The target is a DUF6504 domain-containing protein from Micrococcaceae.

Target sequence: MSVDPSAHPAAATVWTTPAGAPERLVWCGRRFVVVAKPIAWMDRTSWWESPVRVAAGQAAQVVERPMWQVTAKALDNAELLIFDLAVSSGDQWPITAVYD

Starting binder sequence: QREPFEEEEEYYEVRRYLLRLMRRYGILSFFLQNEEFLRAFQEAESAEELRRIFEELLEAFEYARRRQ

This is the structural model for those sequences.
């Protein structure tokens, strides 16, 4: 059985270590614990990735978005999932991909 | 010769691509339940290592499927 609530943009409620790495999250009402070292990268948006729309302000304002990929275990059934998360200023972090 | 963050971008792009392929091929559950493959994929330091681990995973999956 595959449960995929990606029919609309999803966010997770994320708790982090003092260093800022995700350690627990809630998604679709399910509690998850991160069980492997999270992988961090920077997602960059630049004018050359959108060539039909070029503006000096956009080129000068390359946006870097911190991302995490986490392997997490569901507390309800021990299911493992991998999430790509975008770091947010609050506790609600957008999910950009779920691998299940 | 590539620049360092061009290699970093390739690494992560390959990482996501291979995870999507695992899902598409129906082997993601097998991967997630195999601690050795999961750890190797987590600890890989290059796109080439990721691809090699993926190929080994496909071989292991095919072997396990045939024995069922």
């Amino acid at each position: 059985m595959s449960v995929d609530p990606s029919a609309h943009p999803a966010a997770a409620t994320v708790w982090t270590t003092p260093a800022g790495a995700p350690e627990r999250l809630v998604w679709c009402g399910r509690r998850f614990v991160v069980v492997a070292k999270p992988i961090a990268w920077m997602d960059r948006t630049s004018w050359w990735e959108s060539p039909v729309r070029v503006a000096a302000g956009q080129a000068a304002q390359v946006v870097e978005r911190p991302m995490w990929q986490v392997t997490a275990k569901a507390l309800d059934n021990a299911e493992l999932l991998i999430f790509d998360l975008a770091v947010s200023s609050g506790d609600q972090w957008p999910i950009t991909a779920v691998y299940d | 010769q590539r620049e360092p963050f061009e290699e970093e971008e390739e690494y992560y792009e390959v990482r996501r691509y291979l995870l999507r392929l695992m899902r598409r091929y129906g082997i993601l559950s097998f991967f997630l339940q195999n601690e050795e493959f999961l750890r190797a994929f987590q600890e890989a330091e290059s796109a080439e290592e990721l691809r090699r681990i993926f190929e080994e995973l496909l071989e292991a999956f095919e072997y396990a499927r045939r024995r069922q």

Every structure and every effect on binding described here comes from computation, not from an experiment.

The first candidate carries R16Y/F31E. In the parent, the best binder so far, Arg16 grazes the target's Trp41, Gln69, Asp84 and Tyr99, while Phe31 brushes its Ile82. Owing to these mutations, the predicted complex weakens sharply. No reliable pose emerges, and this pair alone cannot show which change is responsible.

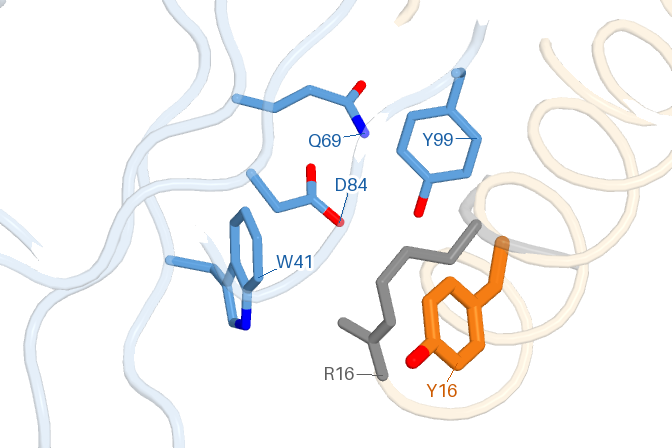
R16Y overlaid on the parent's pose, with the old side chain gray, the new one orange and the target's Trp41, Gln69, Asp84 and Tyr99 blue. Throughout, dashed lines are the polar contacts of just the one model drawn; only those that persist from model to model count as bonds in the text.

R15H replaces an arginine in the binder's first helix that rests on the target's Ile39 and hydrogen bonds to its Gln69. Incorporating it is predicted to reduce affinity greatly. The binder has no dependable placement, perhaps because histidine is too short to serve both partners.

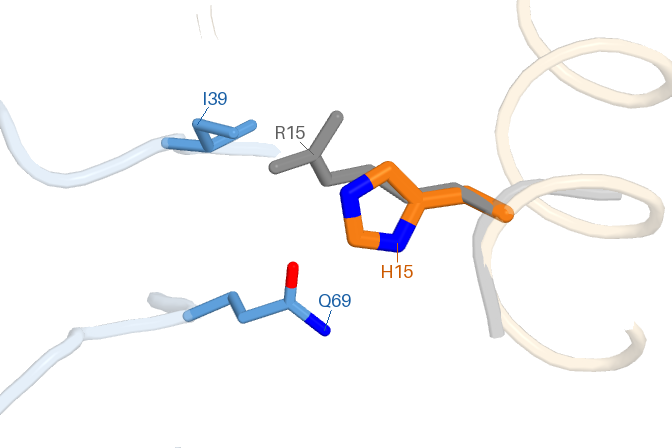
R15H overlaid on the parent's pose, near the target's Ile39 and Gln69.

R16N shortens the arginine that skims the target's Trp41, Gln69, Asp84 and Tyr99. The computed outcome for engagement of the target is a loss. Asn16 hydrogen bonds to Gln69, and the binder's Arg23 and Leu32 newly meet the target's Tyr99 and Asp100, respectively. These gains leave the decline unexplained.

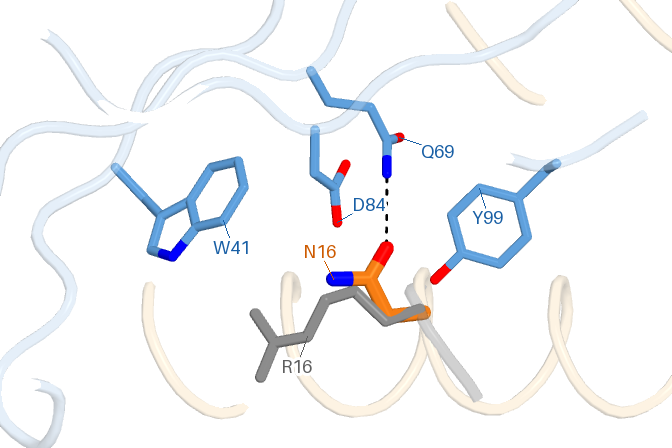
R16N beside the target's Trp41, Gln69, Asp84 and Tyr99.

R16K swaps the same lightly touching arginine for another positive residue. Basically, it pushes predicted binding downward. Lys16 still grazes the target's Asp84 and Tyr99 but no longer Trp41 or Gln69, suggesting that arginine's broad, flat tip matters beyond its charge.

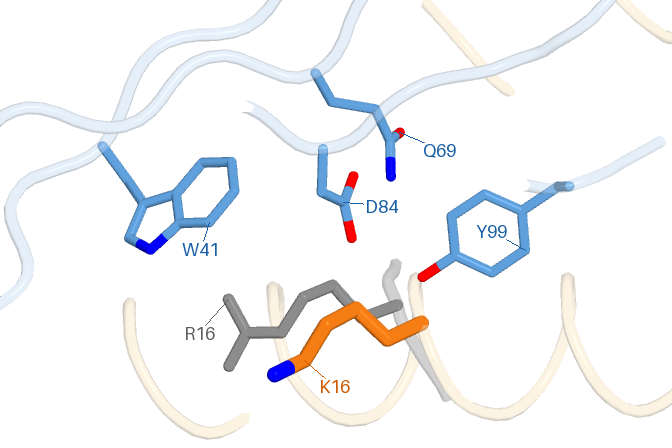
R16K beside the target's Trp41, Gln69, Asp84 and Tyr99.

R15K/R23S alters two arginines on the first helix. Arg15 contacts the target's Ile39 and Gln69, while Arg23 forms salt bridges with its Asp4 and Asp100 and a hydrogen bond to its Val98 backbone. Given these mutations, the candidate is expected to fall far short of the parent. Its pose is unresolved, and either change could be the cause.

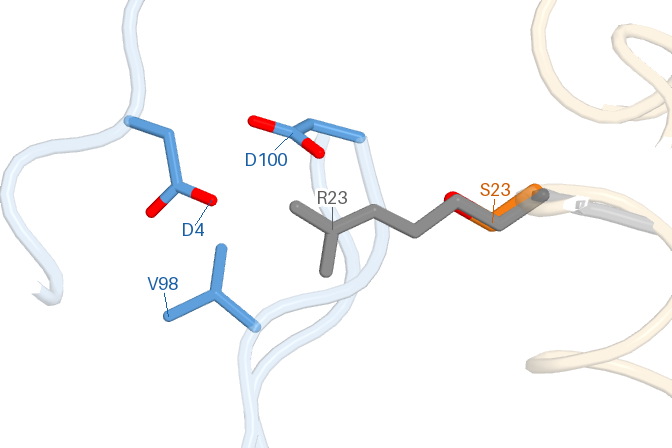
R23S overlaid on the parent's pose, near the target's Asp4, Val98 and Asp100.

R15K now appears alone, at the position touching the target's Ile39 and Gln69. Owing to this mutation, the modelled complex weakens severely, again without a trustworthy pose. It is enough to account for the previous result, leaving the effect of R23S unknown. Neither lysine nor histidine substitutes here, so arginine's combination of reach and hydrogen bonding geometry probably matters.

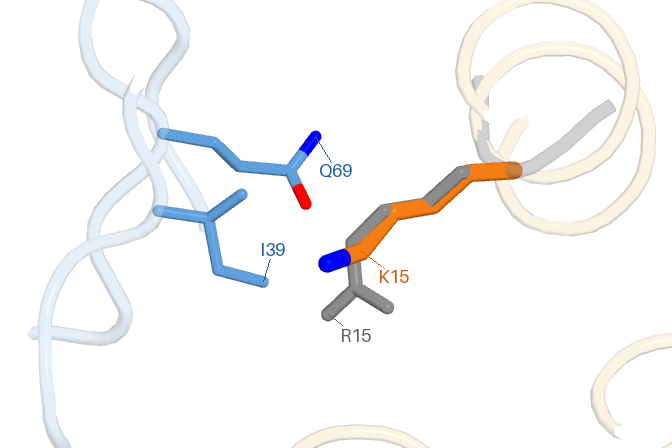
R15K overlaid on the parent's pose, near the target's Ile39 and Gln69.

Y12N removes a first-helix ring that lies against the target's Trp41. Incorporating it is predicted to leave affinity about the same, so the parent stays. Asn12 still meets Trp41, and the binder's Glu9 gains a salt bridge with the target's Arg44. The ring seems dispensable, although the new bridge may offset its loss.

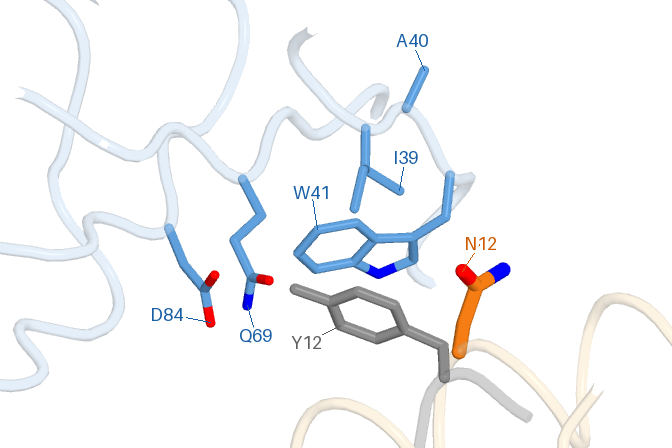
Y12N with the target's Ile39, Ala40, Trp41, Gln69 and Asp84.

L32I reshapes a second-helix leucine nestled against the target's Leu80 and Ile82. The predicted outcome is poorer engagement. Ile32 keeps Leu80 but loses Ile82, and the binder's Gln42 comes away from the target's Ile39. Isoleucine branches closer to the backbone, which may keep it from covering this hydrophobic patch.

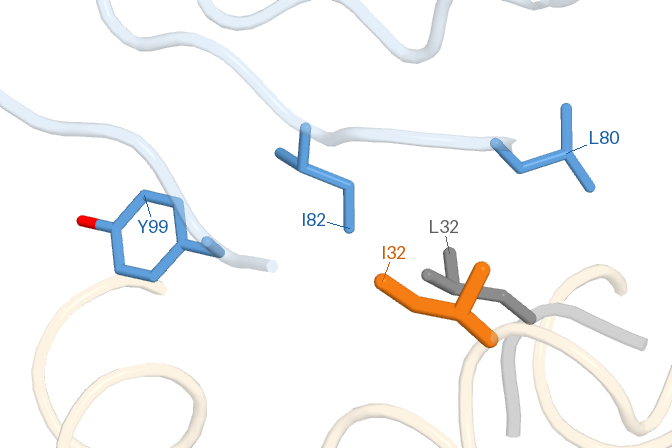
L32I with the target's Leu80, Ile82 and Tyr99.

E9K reverses the charge of a first-helix residue that only brushes the target's Arg44. Basically, predicted binding goes nowhere, and the mutation is not kept. Lys9 makes no lasting contact with the target, suggesting that this position contributes little in the parent.

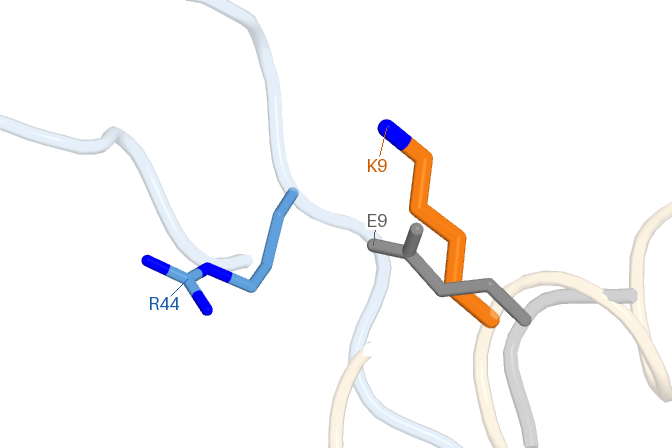
E9K near the target's Arg44.

R16Y returns by itself, replacing the arginine that skirts the target's Trp41, Gln69, Asp84 and Tyr99. Given this mutation, the candidate is expected to bind far less well than the parent. No convincing pose appears, so the first candidate's decline need not involve F31E. A rigid ring may fit poorly here, and the results with asparagine and lysine also point to a preference for arginine.

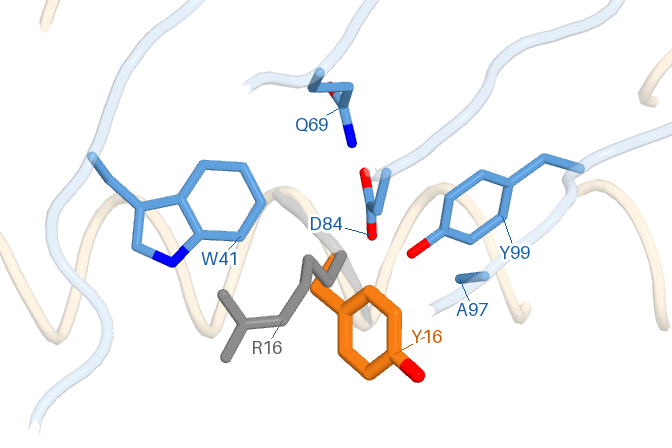
R16Y overlaid on the parent's pose, near the target's Trp41, Gln69, Asp84, Ala97 and Tyr99.

S29R/Q42N changes the second and third helices. Ser29 has no stable contact with the target, whereas Gln42 lies against the target's Ile39 and hydrogen bonds to its Lys37 backbone. Owing to this pair, the predicted complex strengthens, and the candidate becomes the parent. Arg29 forms a salt bridge with the target's Glu79, while Asn42 preserves the glutamine's contacts. The added charge pair is a plausible reason, but neither mutation is tested alone.

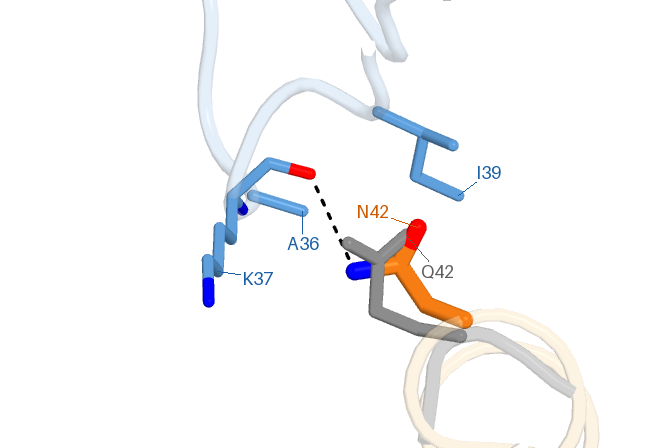
Q42N with the target's Ala36, Lys37 and Ile39.

R29W replaces the arginine now paired with the target's Glu79. Incorporating it is predicted to reduce affinity. Trp29 finds no steady partner, although the binder's Arg20 and Leu32 pick up contact with the target's Tyr99 and Leu80, respectively. This supports a role for the salt bridge, which an uncharged ring cannot supply.

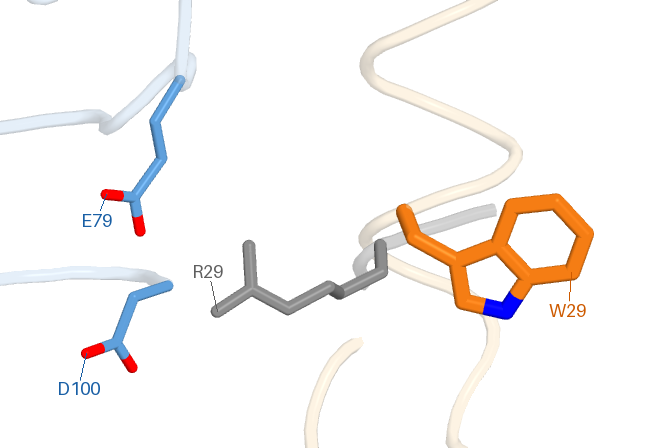
R29W near the target's Glu79 and Asp100.

L28G strips a second-helix side chain that leans on the target's Tyr99 and Asp100. The computed outcome for engagement is essentially no change, and the parent is retained. Gly28 just grazes Asp100, while the binder's Leu32 regains contact with the target's Leu80. Leu28 apparently contributes less than its contacts suggest.

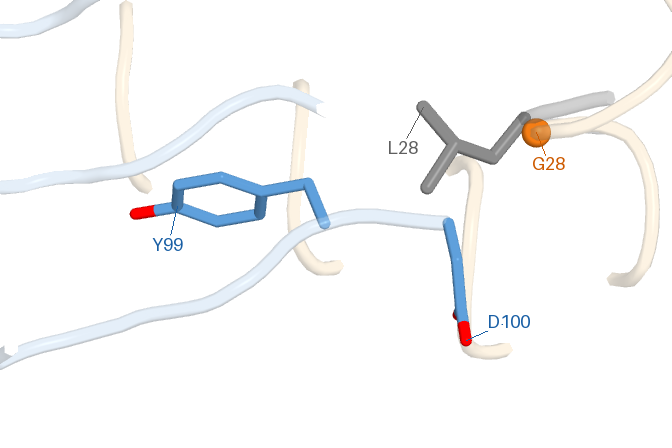
L28G beside the target's Tyr99 and Asp100.

Y12M replaces a tyrosine that, in the current parent, sits against the target's Ile39 and Trp41 and hydrogen bonds to its Ala40 backbone. Basically, this pushes predicted binding upward, making the candidate the new parent. Met12 gives up the hydrogen bond but touches Gln69 as well as Ile39 and Trp41. The binder's Glu8 also settles against Trp41 and hydrogen bonds to the target's Met42 backbone. A flexible, nonpolar side chain may let the helix sit more snugly than either tyrosine or asparagine does.

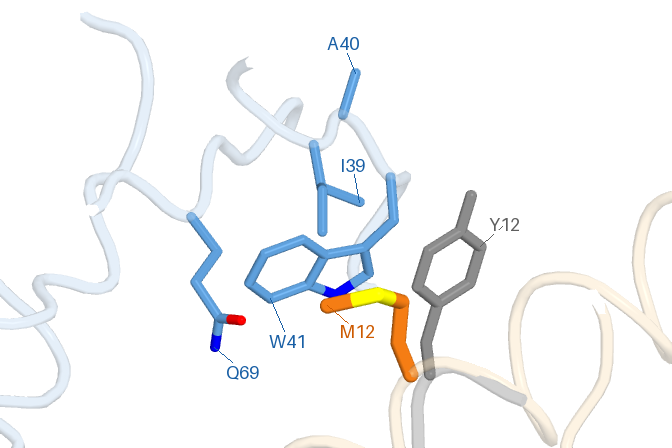
Y12M with the target's Ile39, Ala40, Trp41 and Gln69.

L19S/R29Q changes a first-helix leucine pressed against the target's Ile82 and Tyr99, along with the arginine paired with its Glu79. Given both mutations, the candidate is expected to trail the parent by a wide margin. It has no credible pose. Losing hydrophobic contact and a salt bridge together could explain this, though their shares cannot be separated.

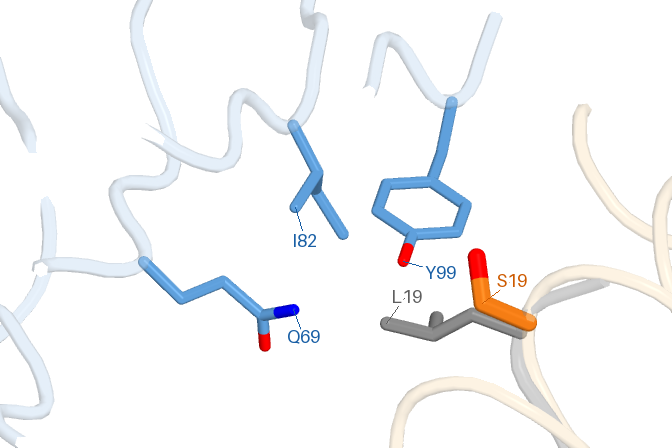
L19S overlaid on the parent's pose, near the target's Gln69, Ile82 and Tyr99.

L28A trims the leucine lying on the target's Tyr99 and Asp100. With this mutation, the modelled complex holds about as well as before, and the parent stays. Ala28 retains the Asp100 contact, and the binder's Arg23 recovers a salt bridge to that same target residue. As with glycine, a small residue seems sufficient.

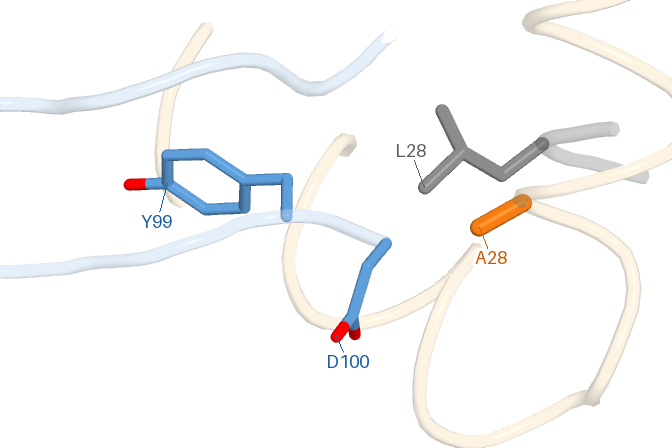
L28A beside the target's Tyr99 and Asp100.

F5E/R52E replaces Phe5, which rests on the target's Arg44 from the first helix, and Arg52, which sits in the fourth helix without a persistent target contact. Incorporating both is predicted to make little difference to affinity, so neither is kept. Glu5 merely brushes Arg44, and Glu52 stays out of the interface. Placing opposite charges near each other does not appear to guarantee a salt bridge.

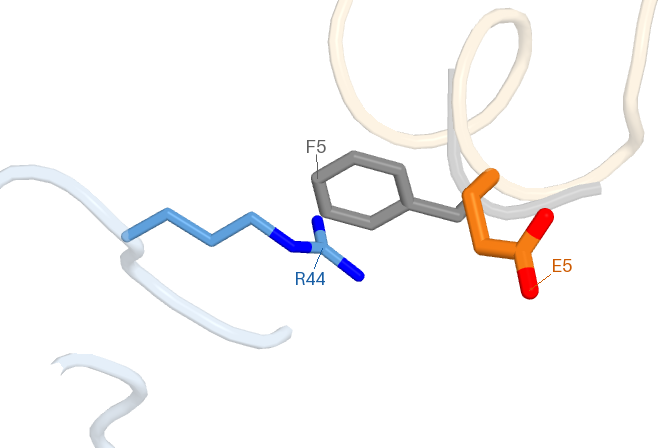
F5E near the target's Arg44.

The best design overall carries Y12M/S29R/Q42N. It is predicted to bind far better than the starting binder, with a confidently modelled interface.

Final binder sequence: QREPFEEEEEYMEVRRYLLRLMRRYGILRFFLQNEEFLRAFNEAESAEELRRIFEELLEAFEYARRRQ

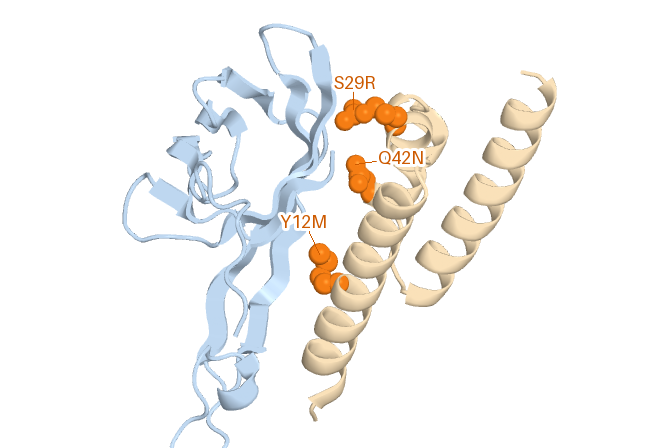
The final complex, with the target pale blue, the binder pale orange and the side chains that differ from the start as orange spheres.

The predictions favor a binder that lays its first two helices across the target's strands. On the first helix, they favor Arg15 against the target's Ile39 and Gln69, and Arg16 against its Trp41. Flexible, nonpolar Met12 suits the same three target residues, with the binder's Glu8 reaching the target's Met42 backbone. The binder's Leu19 and Leu32 cover the hydrophobic patch formed by the target's Leu80, Ile82 and Tyr99, and Arg29 complements the target's Glu79. The binder's Arg23 bonds to the target's Val98 backbone, though neither it nor Leu19 is tested alone.

Binder positions 9 and 28 appear tolerant, as do 5 and 52 when changed together. Asn42 is carried forward but has no clear contact in the final model. The predictions disfavor lysine or histidine at 15, tyrosine, asparagine or lysine at 16, tryptophan at 29, isoleucine at 32, and giving up Leu19 and Arg29 together.